# Antibody variants against a DUF1828 domain-containing protein

The target is a DUF1828 domain-containing protein, or possibly one domain of it: MKTLNGKHGKLEKRRIWDVNKDMAKEIRFFASVLSCYTENDVLTIGIGNDPILPDRYLIISRFDDGEIDDSIGIQTYISEIEVANAIENIVLKKNSFTIDIKKKKENEVCARKIIINFDNIDTNLLVKYINEIFLNSSVKVIINI

The starting binder is an antibody Fv: VH: QVQLQESGPGLVKPSETLSLTCTVSGFSVSDYNWHWVRQAPGKGLEWLGVIFEDGVTEYNTPFTSRLTISVDTSKNQFSLKLSSVTAADTAVYYCARGAVGIIDHWGQGTLVTVSS VL: EIVLTQSPDFQSVTPKEKVTITCRASQSVKSSLHWYQQKPDQSPKLLIKHANQLESGIPSRFSGSGSGTDFTLTINSLEAEDAATYYCQQHYDLPFTFGQGTKLEIK

Here is the predicted structure of the unmutated complex.
């Protein structure tokens, strides 16, 4: 990929960078808003940086259909596409939530690890929804709060 | 009640390493993010860096080559090392606690003077 | 890097007046903007988090507003003890940054 020099409108003598060079990507973002709800039997965790128009966020959902792991989806602000059966492990601590992404799904999610540092959220509600979403799944869940 | 106490030499020679320790009481260093912030005499606050609870460090751009922040969980302490100091590094140094990037507890600060 | 510009740099004020301090970010920080008070020879103290959430133990005469790029700290009915330097700070993106400060003095 060539880099343009913004409003000057010319290409400098620069190497073309392949966007796929960002392998093994780790994403960290900060959040202060939690929304957990159940609608039409879909369990949803939303965590993000703004109550109205978040531009840093993660959504985990569980649908009641088919294979359990295939009914658990994840979406972040990076990919903006829900990806099923992508979560390997999760760890919840007092002020962080870490999601490890399966290697075979990293390109779809655009990450291998997602780290959310959070404050100002209802951690008990989050724990409740984590336990319900991942119930009987293959996802390894560690809650240390 | 959370308390943060800076300790270390108040005088450091140019080109040497400034080294400070922050002792934490009331909370475990493993449960929060820990910051260093400094303030040159008569100037504003300058964020130096953070160590997150997972051990990852992030440093402000001018300090990436000189700054090290570390944690000693056995002593419930975290520390700052700033190498190759000059007179421009003379400042009050604050250790601080954050839940995220919100700094909700500050140490009393310690003046470090860089002088021959 | 996100630059925070405060206004004014300095203000001399009379007790019991309303004081307004602004902080403008070089890009949207959503609501990830906080206010600190630093009295002479003291450490900074958190006043307001997330643009408008008053920290526990802070007098109700302090309030905050704004989102995105434009933020305001308001002191209703200034007290003599409010003479201090006020800083805004963002944690939307690394590196975290402070505004340059606004010093309030009592006339």
């Amino acid at each position: 990929m060539k880099t343009l020099n913004g409003k000057h409108g010319k290409l400098e003598k620069r190497r073309i960078w392949d966007v796929n060079k960002d392998m093994a990507k780790e994403i960290r973002f900060f959040a202060s808003v939690l929304s957990c709800y159940t609608e039409n039997d879909v369990l949803t965790i939303g965590i993000g940086n703004d109550p109205i128009l978040p531009d840093r966020y993660l959504i985990i959902s569980r649908f009641d259909d088919g294979e359990i792991d295939d009914s658990i989806g994840i979406q972040t602000y990076i990919s903006e596409i829900e990806v099923a059966n992508a979560i390997e492990n999760i760890v919840l601590k007092k002020n962080s939530f870490t999601i490890d992404i399966k290697k075979k799904k990293e390109n779809e999610v655009c990450a291998r690890k997602i780290i959310i540092n959070f404050d100002n959220i209802d951690t008990n509600l989050l724990v409740k929804y984590i336990n319900e979403i991942f119930l009987n799944s293959s996802v390894k869940v560690i809650i240390n709060i | 009640q959370v308390q943060l106490q800076e300790s270390g030499p108040g005088l450091v020679k140019p080109s040497e390493t400034l080294s400070l320790t922050c002792t934490v009481s009331g909370f475990s260093v493993s449960d929060y993010n820990w910051h260093w912030v400094r303030q040159a005499p008569g100037k504003g606050l300058e964020w130096l860096g953070v160590i997150f609870e997972d051990g990852v460090t992030e440093y402000n751009t001018p300090f990436t080559s000189r700054l090290t922040i570390s944690v000693d969980t056995s002593k419930n302490q975290f520390s700052l090392k700033l190498s190759s100091v000059t007179a421009a590094d003379t400042a009050v140094y604050y250790c601080a606690r954050g839940a995220v990037g919100i700094i909700d507890h500050w140490g009393q600060g310690t003046l470090v003077t860089v002088s021959s | 890097e996100i630059v925070l510009t405060q206004s004014p740099d300095f203000q001399s004020v009379t007790p019991k007046e309303k004081v307004t301090i602004t902080c403008r970010a070089s890009q949207s920080v959503k609501s990830s903007l906080h206010w600190y008070q630093q009295k002479p020879d003291q450490s900074p103290k958190l006043l307001i988090k997330h643009a408008n959430q008053l920290e526990s133990g802070i007098p109700s005469r302090f309030s905050g507003s704004g989102s995105g790029t434009d933020f305001t700290l308001t002191i209703n009915s200034l007290e003599a003890e409010d003479a201090a330097t006020y800083y805004c700070q963002q944690h939307y993106d690394l590196p975290f940054t402070f505004g340059q400060g606004t010093k309030l003095e009592i006339k």

Binder residues carry H: for the heavy chain or L: for the light chain, and unprefixed residues belong to the target. Numbering runs sequentially along each chain, not by an antibody scheme.

The site spans strands bearing Arg28, Phe30, Ser32, Ser96 and Asn117, and loops bearing Asp50, Leu53, Asp55, Arg56, Asp119 and Asn120. It thus offers an aromatic ring amid many charged and polar groups. All structures and outcomes here come from computation, and none from experiment.

1. What happens if we change H:isoleucine 102 to glutamine, where the CDR-H3 side chain only grazes Asp119? The edit is predicted to improve binding, and this variant becomes the running best. H:Gln102 forms a hydrogen bond with Asp119. The likely reason is that an amide can donate to the carboxylate, whereas a hydrocarbon offers it no partner.

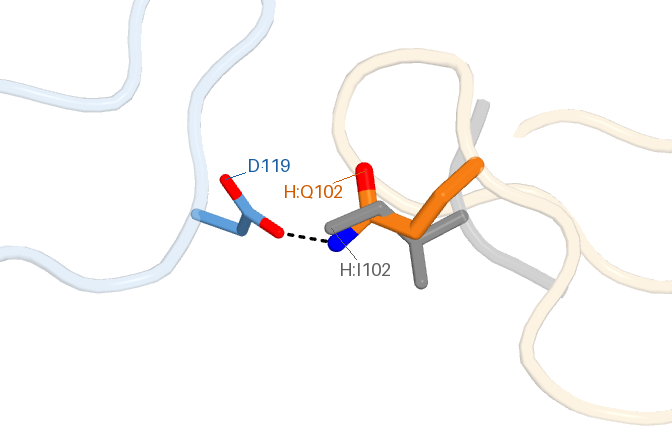
H:isoleucine 102 to glutamine beside Asp119, with the old side chain gray, the new one orange and the target blue. These views use one predicted model apiece and draw its polar contacts as dashes; the text counts only contacts that most of the models share.

2. In CDR-H2, H:Glu53 hydrogen-bonds to Ser96, so what follows from H:glutamate 53 to leucine? Predicted affinity falls, and glutamate stays. Leucine rests against Ser96, but its side chain cannot bond to the hydroxyl, and nonpolar contact seems a poor substitute.

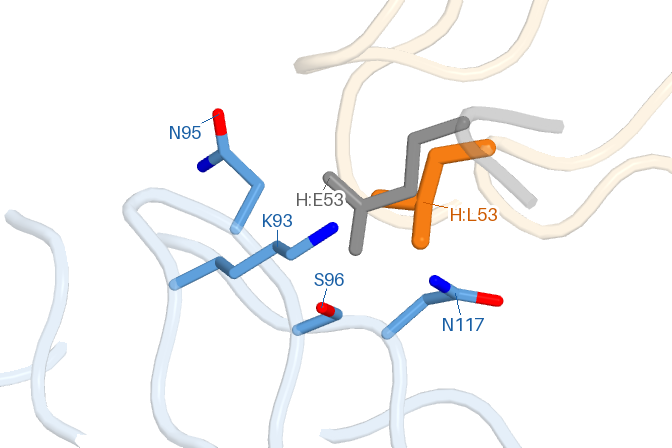
H:glutamate 53 to leucine, with Lys93, Asn95, Ser96 and Asn117.

3. Does H:asparagine 33 to aspartate matter, given that this CDR-H1 residue hardly reaches Asn117? The variant underperforms the running best in silico and is dropped. Aspartate makes the same faint contact, so the contacts do not explain the loss.

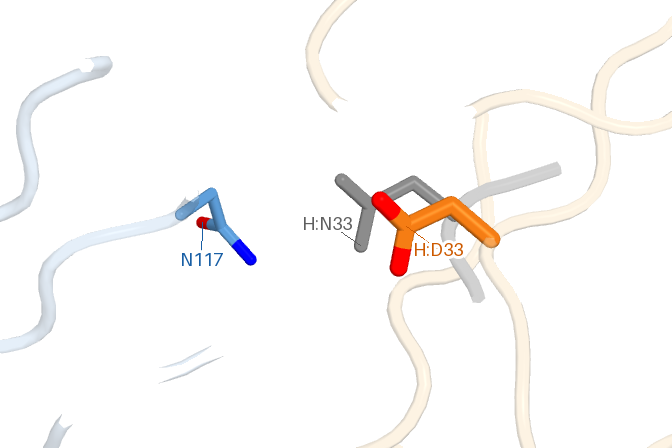
H:asparagine 33 to aspartate, near Asn117.

4. How does H:valine 100 to isoleucine fare, where CDR-H3 lies against Phe30, Phe118 and Asp119? It is predicted to impair binding and is not kept. Isoleucine retains those neighbors and also presses on Asn117. Its extra bulk may crowd the loop against the target, so added contact need not be favorable.

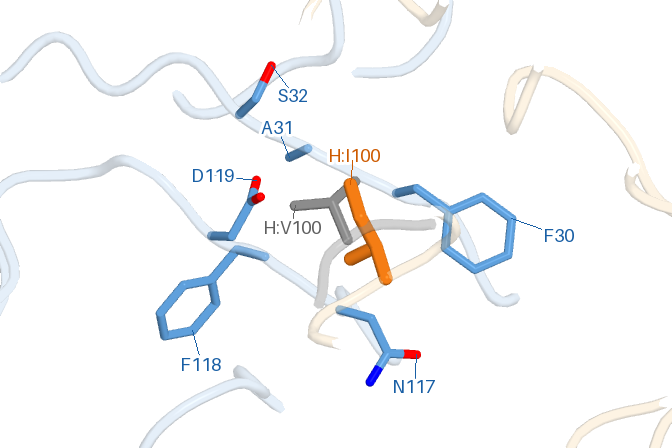
H:valine 100 to isoleucine, with Phe30, Asn117, Phe118 and Asp119.

5. The ring of H:Phe52 in CDR-H2 leans on Arg28 and Phe30. What would you expect from H:phenylalanine 52 to glutamate? The result is a large predicted loss, and the ring stays. The variant cannot be placed reliably on the target, so its contacts are unknown. Presumably any attraction to Arg28 fails to replace a broad aromatic surface.

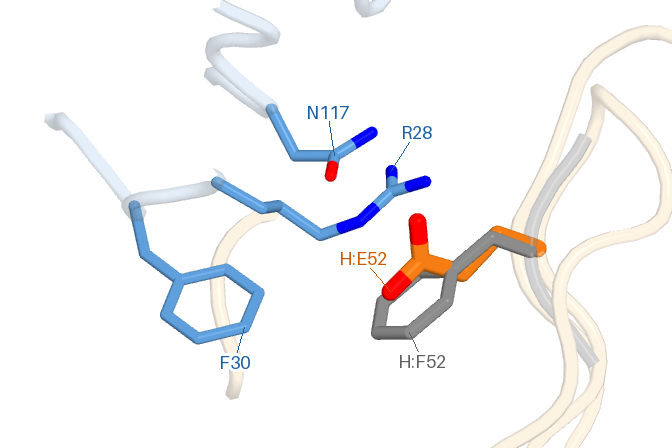
H:phenylalanine 52 to glutamate, overlaid on the earlier design's pose, with Arg28, Phe30 and Asn117.

6. What about H:aspartate 54 to phenylalanine in the same loop, where the acid forms a salt bridge with Arg28? Predicted affinity falls sharply, leaving the running best unchanged. No trustworthy arrangement of the complex emerges. Phenylalanine cannot supply a negative charge, which makes loss of the salt bridge a plausible cause.

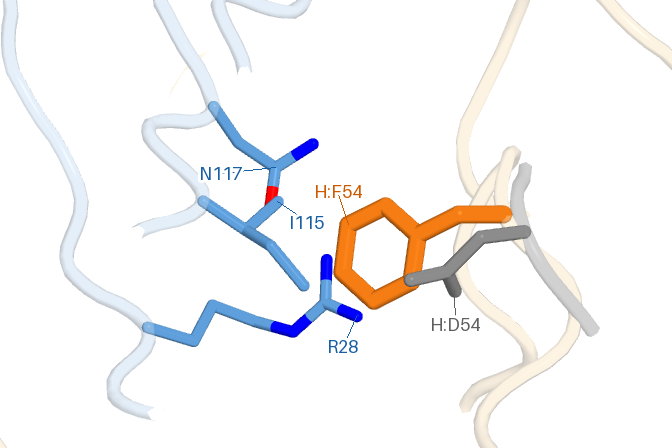
H:aspartate 54 to phenylalanine, superimposed on the earlier design's pose, with Arg28, Ile115 and Asn117.

7. Over in CDR-L3, L:His91 sits against Phe30. What does L:histidine 91 to phenylalanine do? It brings a predicted gain and joins H:Gln102 in the running best. The new ring also meets Phe30, and neighboring L:Tyr92 now packs against Arg56. A nonpolar ring probably suits the target's phenyl group better than the polar imidazole does.

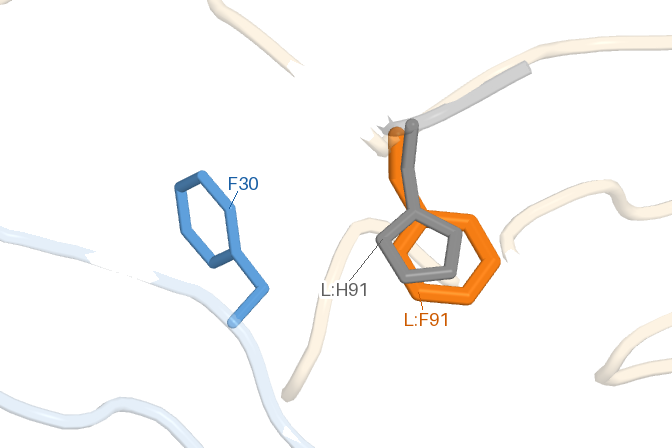
L:histidine 91 to phenylalanine, beside Phe30.

8. Where does L:glutamine 53 to leucine lead, when this CDR-L2 amide hydrogen-bonds to Asn120? The edit is predicted to be neutral, so the running best keeps glutamine. Leucine gives up the bond and merely brushes Asn120. That bond may be worth little overall, perhaps because water can satisfy both amides about as well.

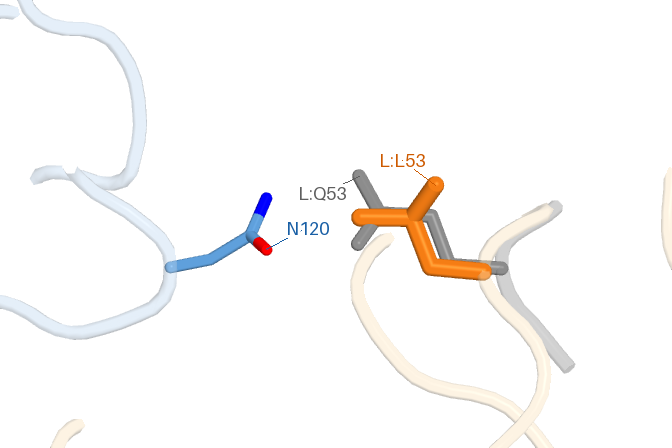
L:glutamine 53 to leucine, beside Asn120.

9. In CDR-L1, L:Lys30 lies along Asp50 and Asp55 and hydrogen-bonds to the target's backbone at Leu53. How does L:lysine 30 to tyrosine compare? It is predicted to be deleterious and is set aside. Tyrosine keeps only the contact with Asp55. A flexible, positively charged side chain appears better matched to this acidic loop.

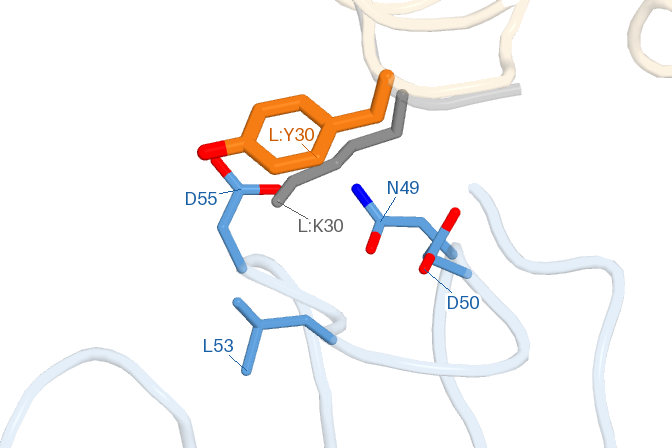
L:lysine 30 to tyrosine, with Asn49, Asp50, Leu53 and Asp55.

10. What if the salt-bridge partner of Arg28 changes from H:aspartate 54 to lysine? The variant underperforms badly in silico, and aspartate remains. The bridge disappears, and lysine just skims Lys93. Although H:Gln102 gains packing against Asp119, a positive charge near Arg28 and Lys93 probably turns attraction into repulsion.

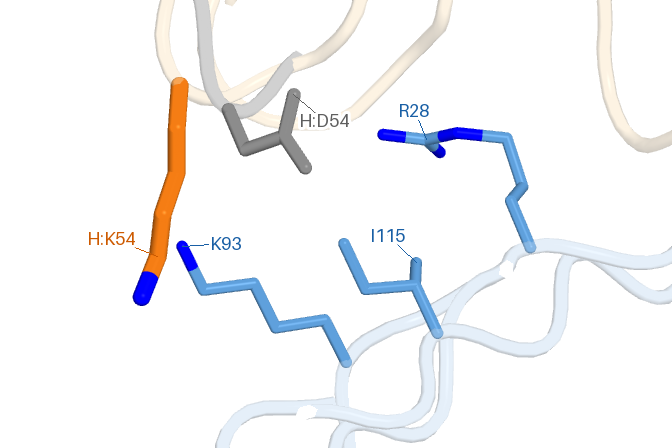
H:aspartate 54 to lysine, with Arg28, Lys93 and Ile115.

11. H:Ala99 in CDR-H3 makes only glancing contact with Asn95 and Asn117. What comes of H:alanine 99 to serine? Predicted affinity is about level, and the edit is not carried forward. Serine hydrogen-bonds to Asp119, while L:His50 loses its packing against that residue. The two changes may cancel.

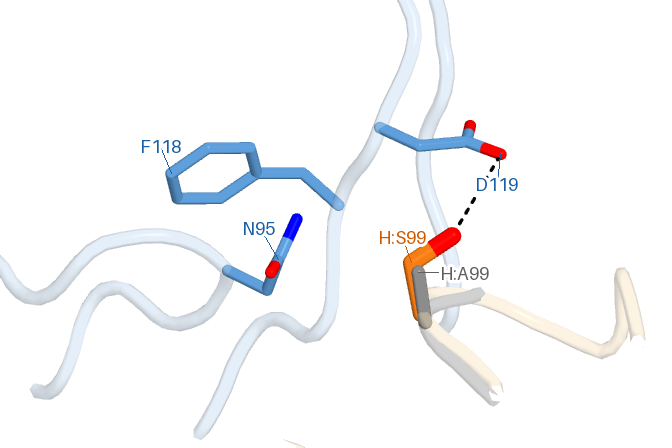
H:alanine 99 to serine, with Asn95, Phe118 and Asp119.

12. How would you judge L:aspartate 93 to tryptophan, where CDR-L3 makes a salt bridge with Arg56? It is predicted to impair binding severely and is discarded. Tryptophan lies against Arg56, but the charge pair is gone. L:Tyr92 also loses its hydrogen bond and packing with Arg56, and L:His50 its packing with Asp119. The bulky ring seems to disturb a network extending beyond its own position.

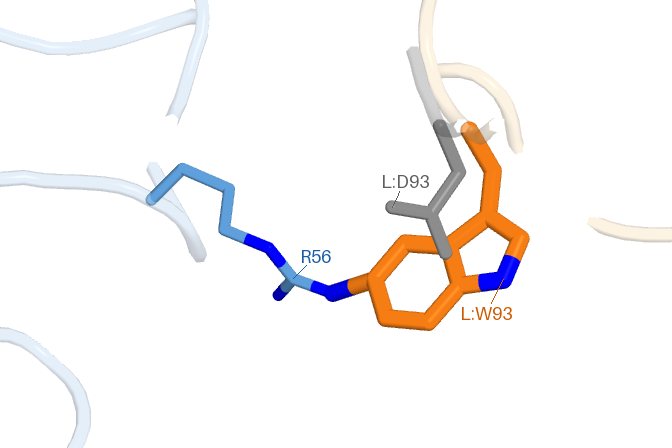
L:aspartate 93 to tryptophan, beside Arg56.

13. In the running best, H:Val100 contacts Phe30, Asn117, Phe118 and Asp119. What is the effect of H:valine 100 to glycine? Predicted affinity rises greatly, giving a new running best. Glycine only lightly touches those residues and Asn95, while H:Gln102 gains packing against Asp119. Taken with the isoleucine result, this suggests that a side chain here gets in the way, though glycine's backbone freedom may also help the loop settle.

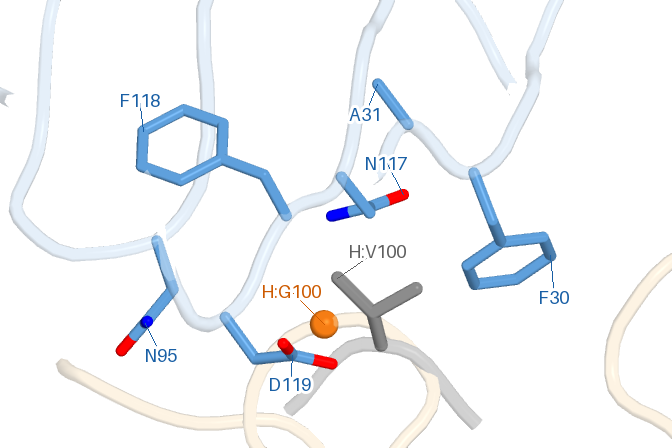
H:valine 100 to glycine, with Phe30, Asn95, Asn117, Phe118 and Asp119.

14. And H:phenylalanine 52 to valine, with the ring now resting on Arg28, Phe30 and Asn117? This is predicted to be strongly deleterious, so phenylalanine stays. Valine scarcely reaches Arg28 and Asn117. Contacts appear elsewhere, including H:Val56 against Arg28, but H:Gln102 loses its bond to Asp119, and L:Tyr92 and L:Leu94 lose their packing against Arg56 and Phe30, respectively. The ring probably helps seat both chains.

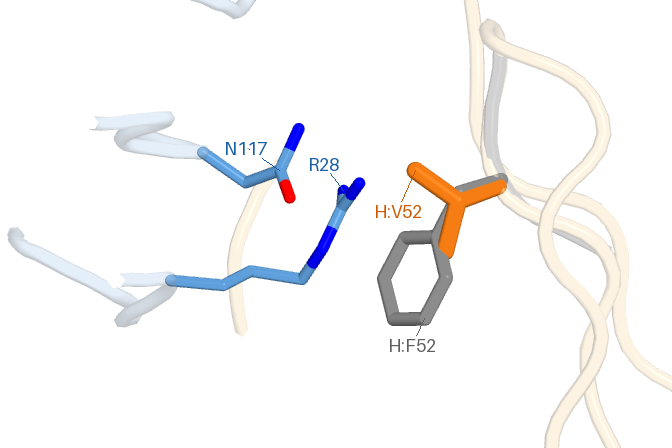
H:phenylalanine 52 to valine, with the old binder overlaid on the new pose, near Arg28 and Asn117.

15. What does H:glutamate 53 to tryptophan bring, at the position that hydrogen-bonds to Ser96? It brings a predicted loss, and the running best stands. Tryptophan lies against Lys93 and Ser96, H:Val56 meets Arg28, and H:Gln102 gains a backbone hydrogen bond to Asp119. As with leucine, the new contacts apparently do not repay the loss of glutamate's bond to Ser96.

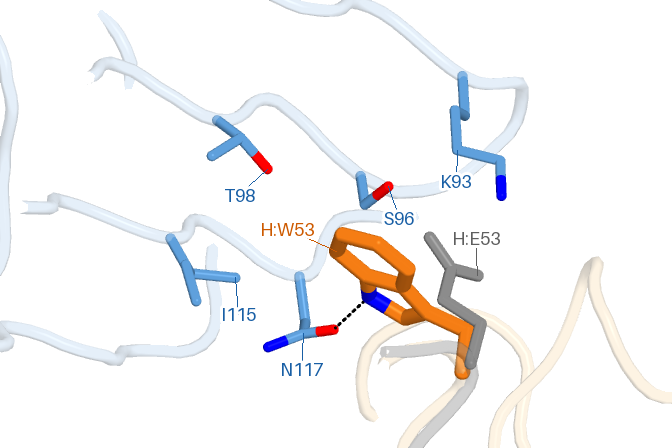
H:glutamate 53 to tryptophan, with Lys93, Ser96, Thr98, Ile115 and Asn117.

The best design overall combines H:isoleucine 102 to glutamine, L:histidine 91 to phenylalanine and H:valine 100 to glycine. It far outperforms the start in silico, and its interface is modelled with confidence.

Its sequence is: VH: QVQLQESGPGLVKPSETLSLTCTVSGFSVSDYNWHWVRQAPGKGLEWLGVIFEDGVTEYNTPFTSRLTISVDTSKNQFSLKLSSVTAADTAVYYCARGAGGQIDHWGQGTLVTVSS VL: EIVLTQSPDFQSVTPKEKVTITCRASQSVKSSLHWYQQKPDQSPKLLIKHANQLESGIPSRFSGSGSGTDFTLTINSLEAEDAATYYCQQFYDLPFTFGQGTKLEIK

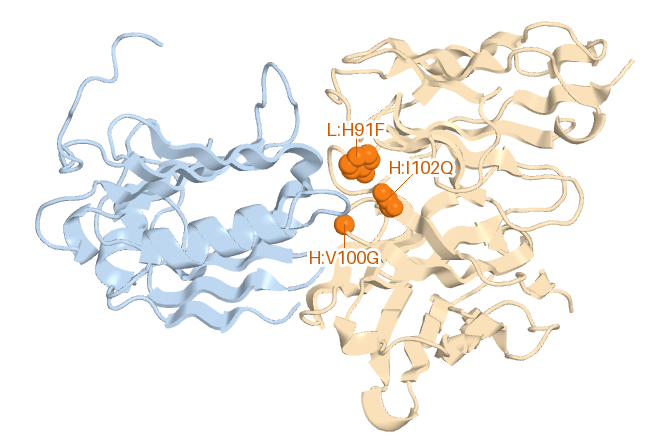
The whole final complex, with the target pale blue, the binder pale orange and the side chains that differ from the start as orange spheres.

So what does this target want from a binder? The predictions favor a nonpolar cluster around Phe30, built from H:Phe52, L:Phe91, L:Leu94 and L:Phe96, although the last two were never varied. In CDR-H3 they favor the minimal H:Gly100, along with the amide of H:Gln102 to bond with Asp119.

Around that cluster, they favor matched polar partners: acidic H:Asp54 for Arg28, the hydrogen-bond acceptor H:Glu53 for Ser96, and basic L:Lys30 for the loop carrying Asp50 and Asp55. Near Arg56, which L:Tyr92 engages, they strongly prefer L:Asp93 to tryptophan, though its salt bridge is not among the final model's contacts. The bond from L:Gln53 to Asn120 appears dispensable.

They argue against removing the ring of H:Phe52, adding bulk at H:100, placing aspartate at H:33, putting a positive charge opposite Arg28, or trading the charged partners for large hydrophobic side chains.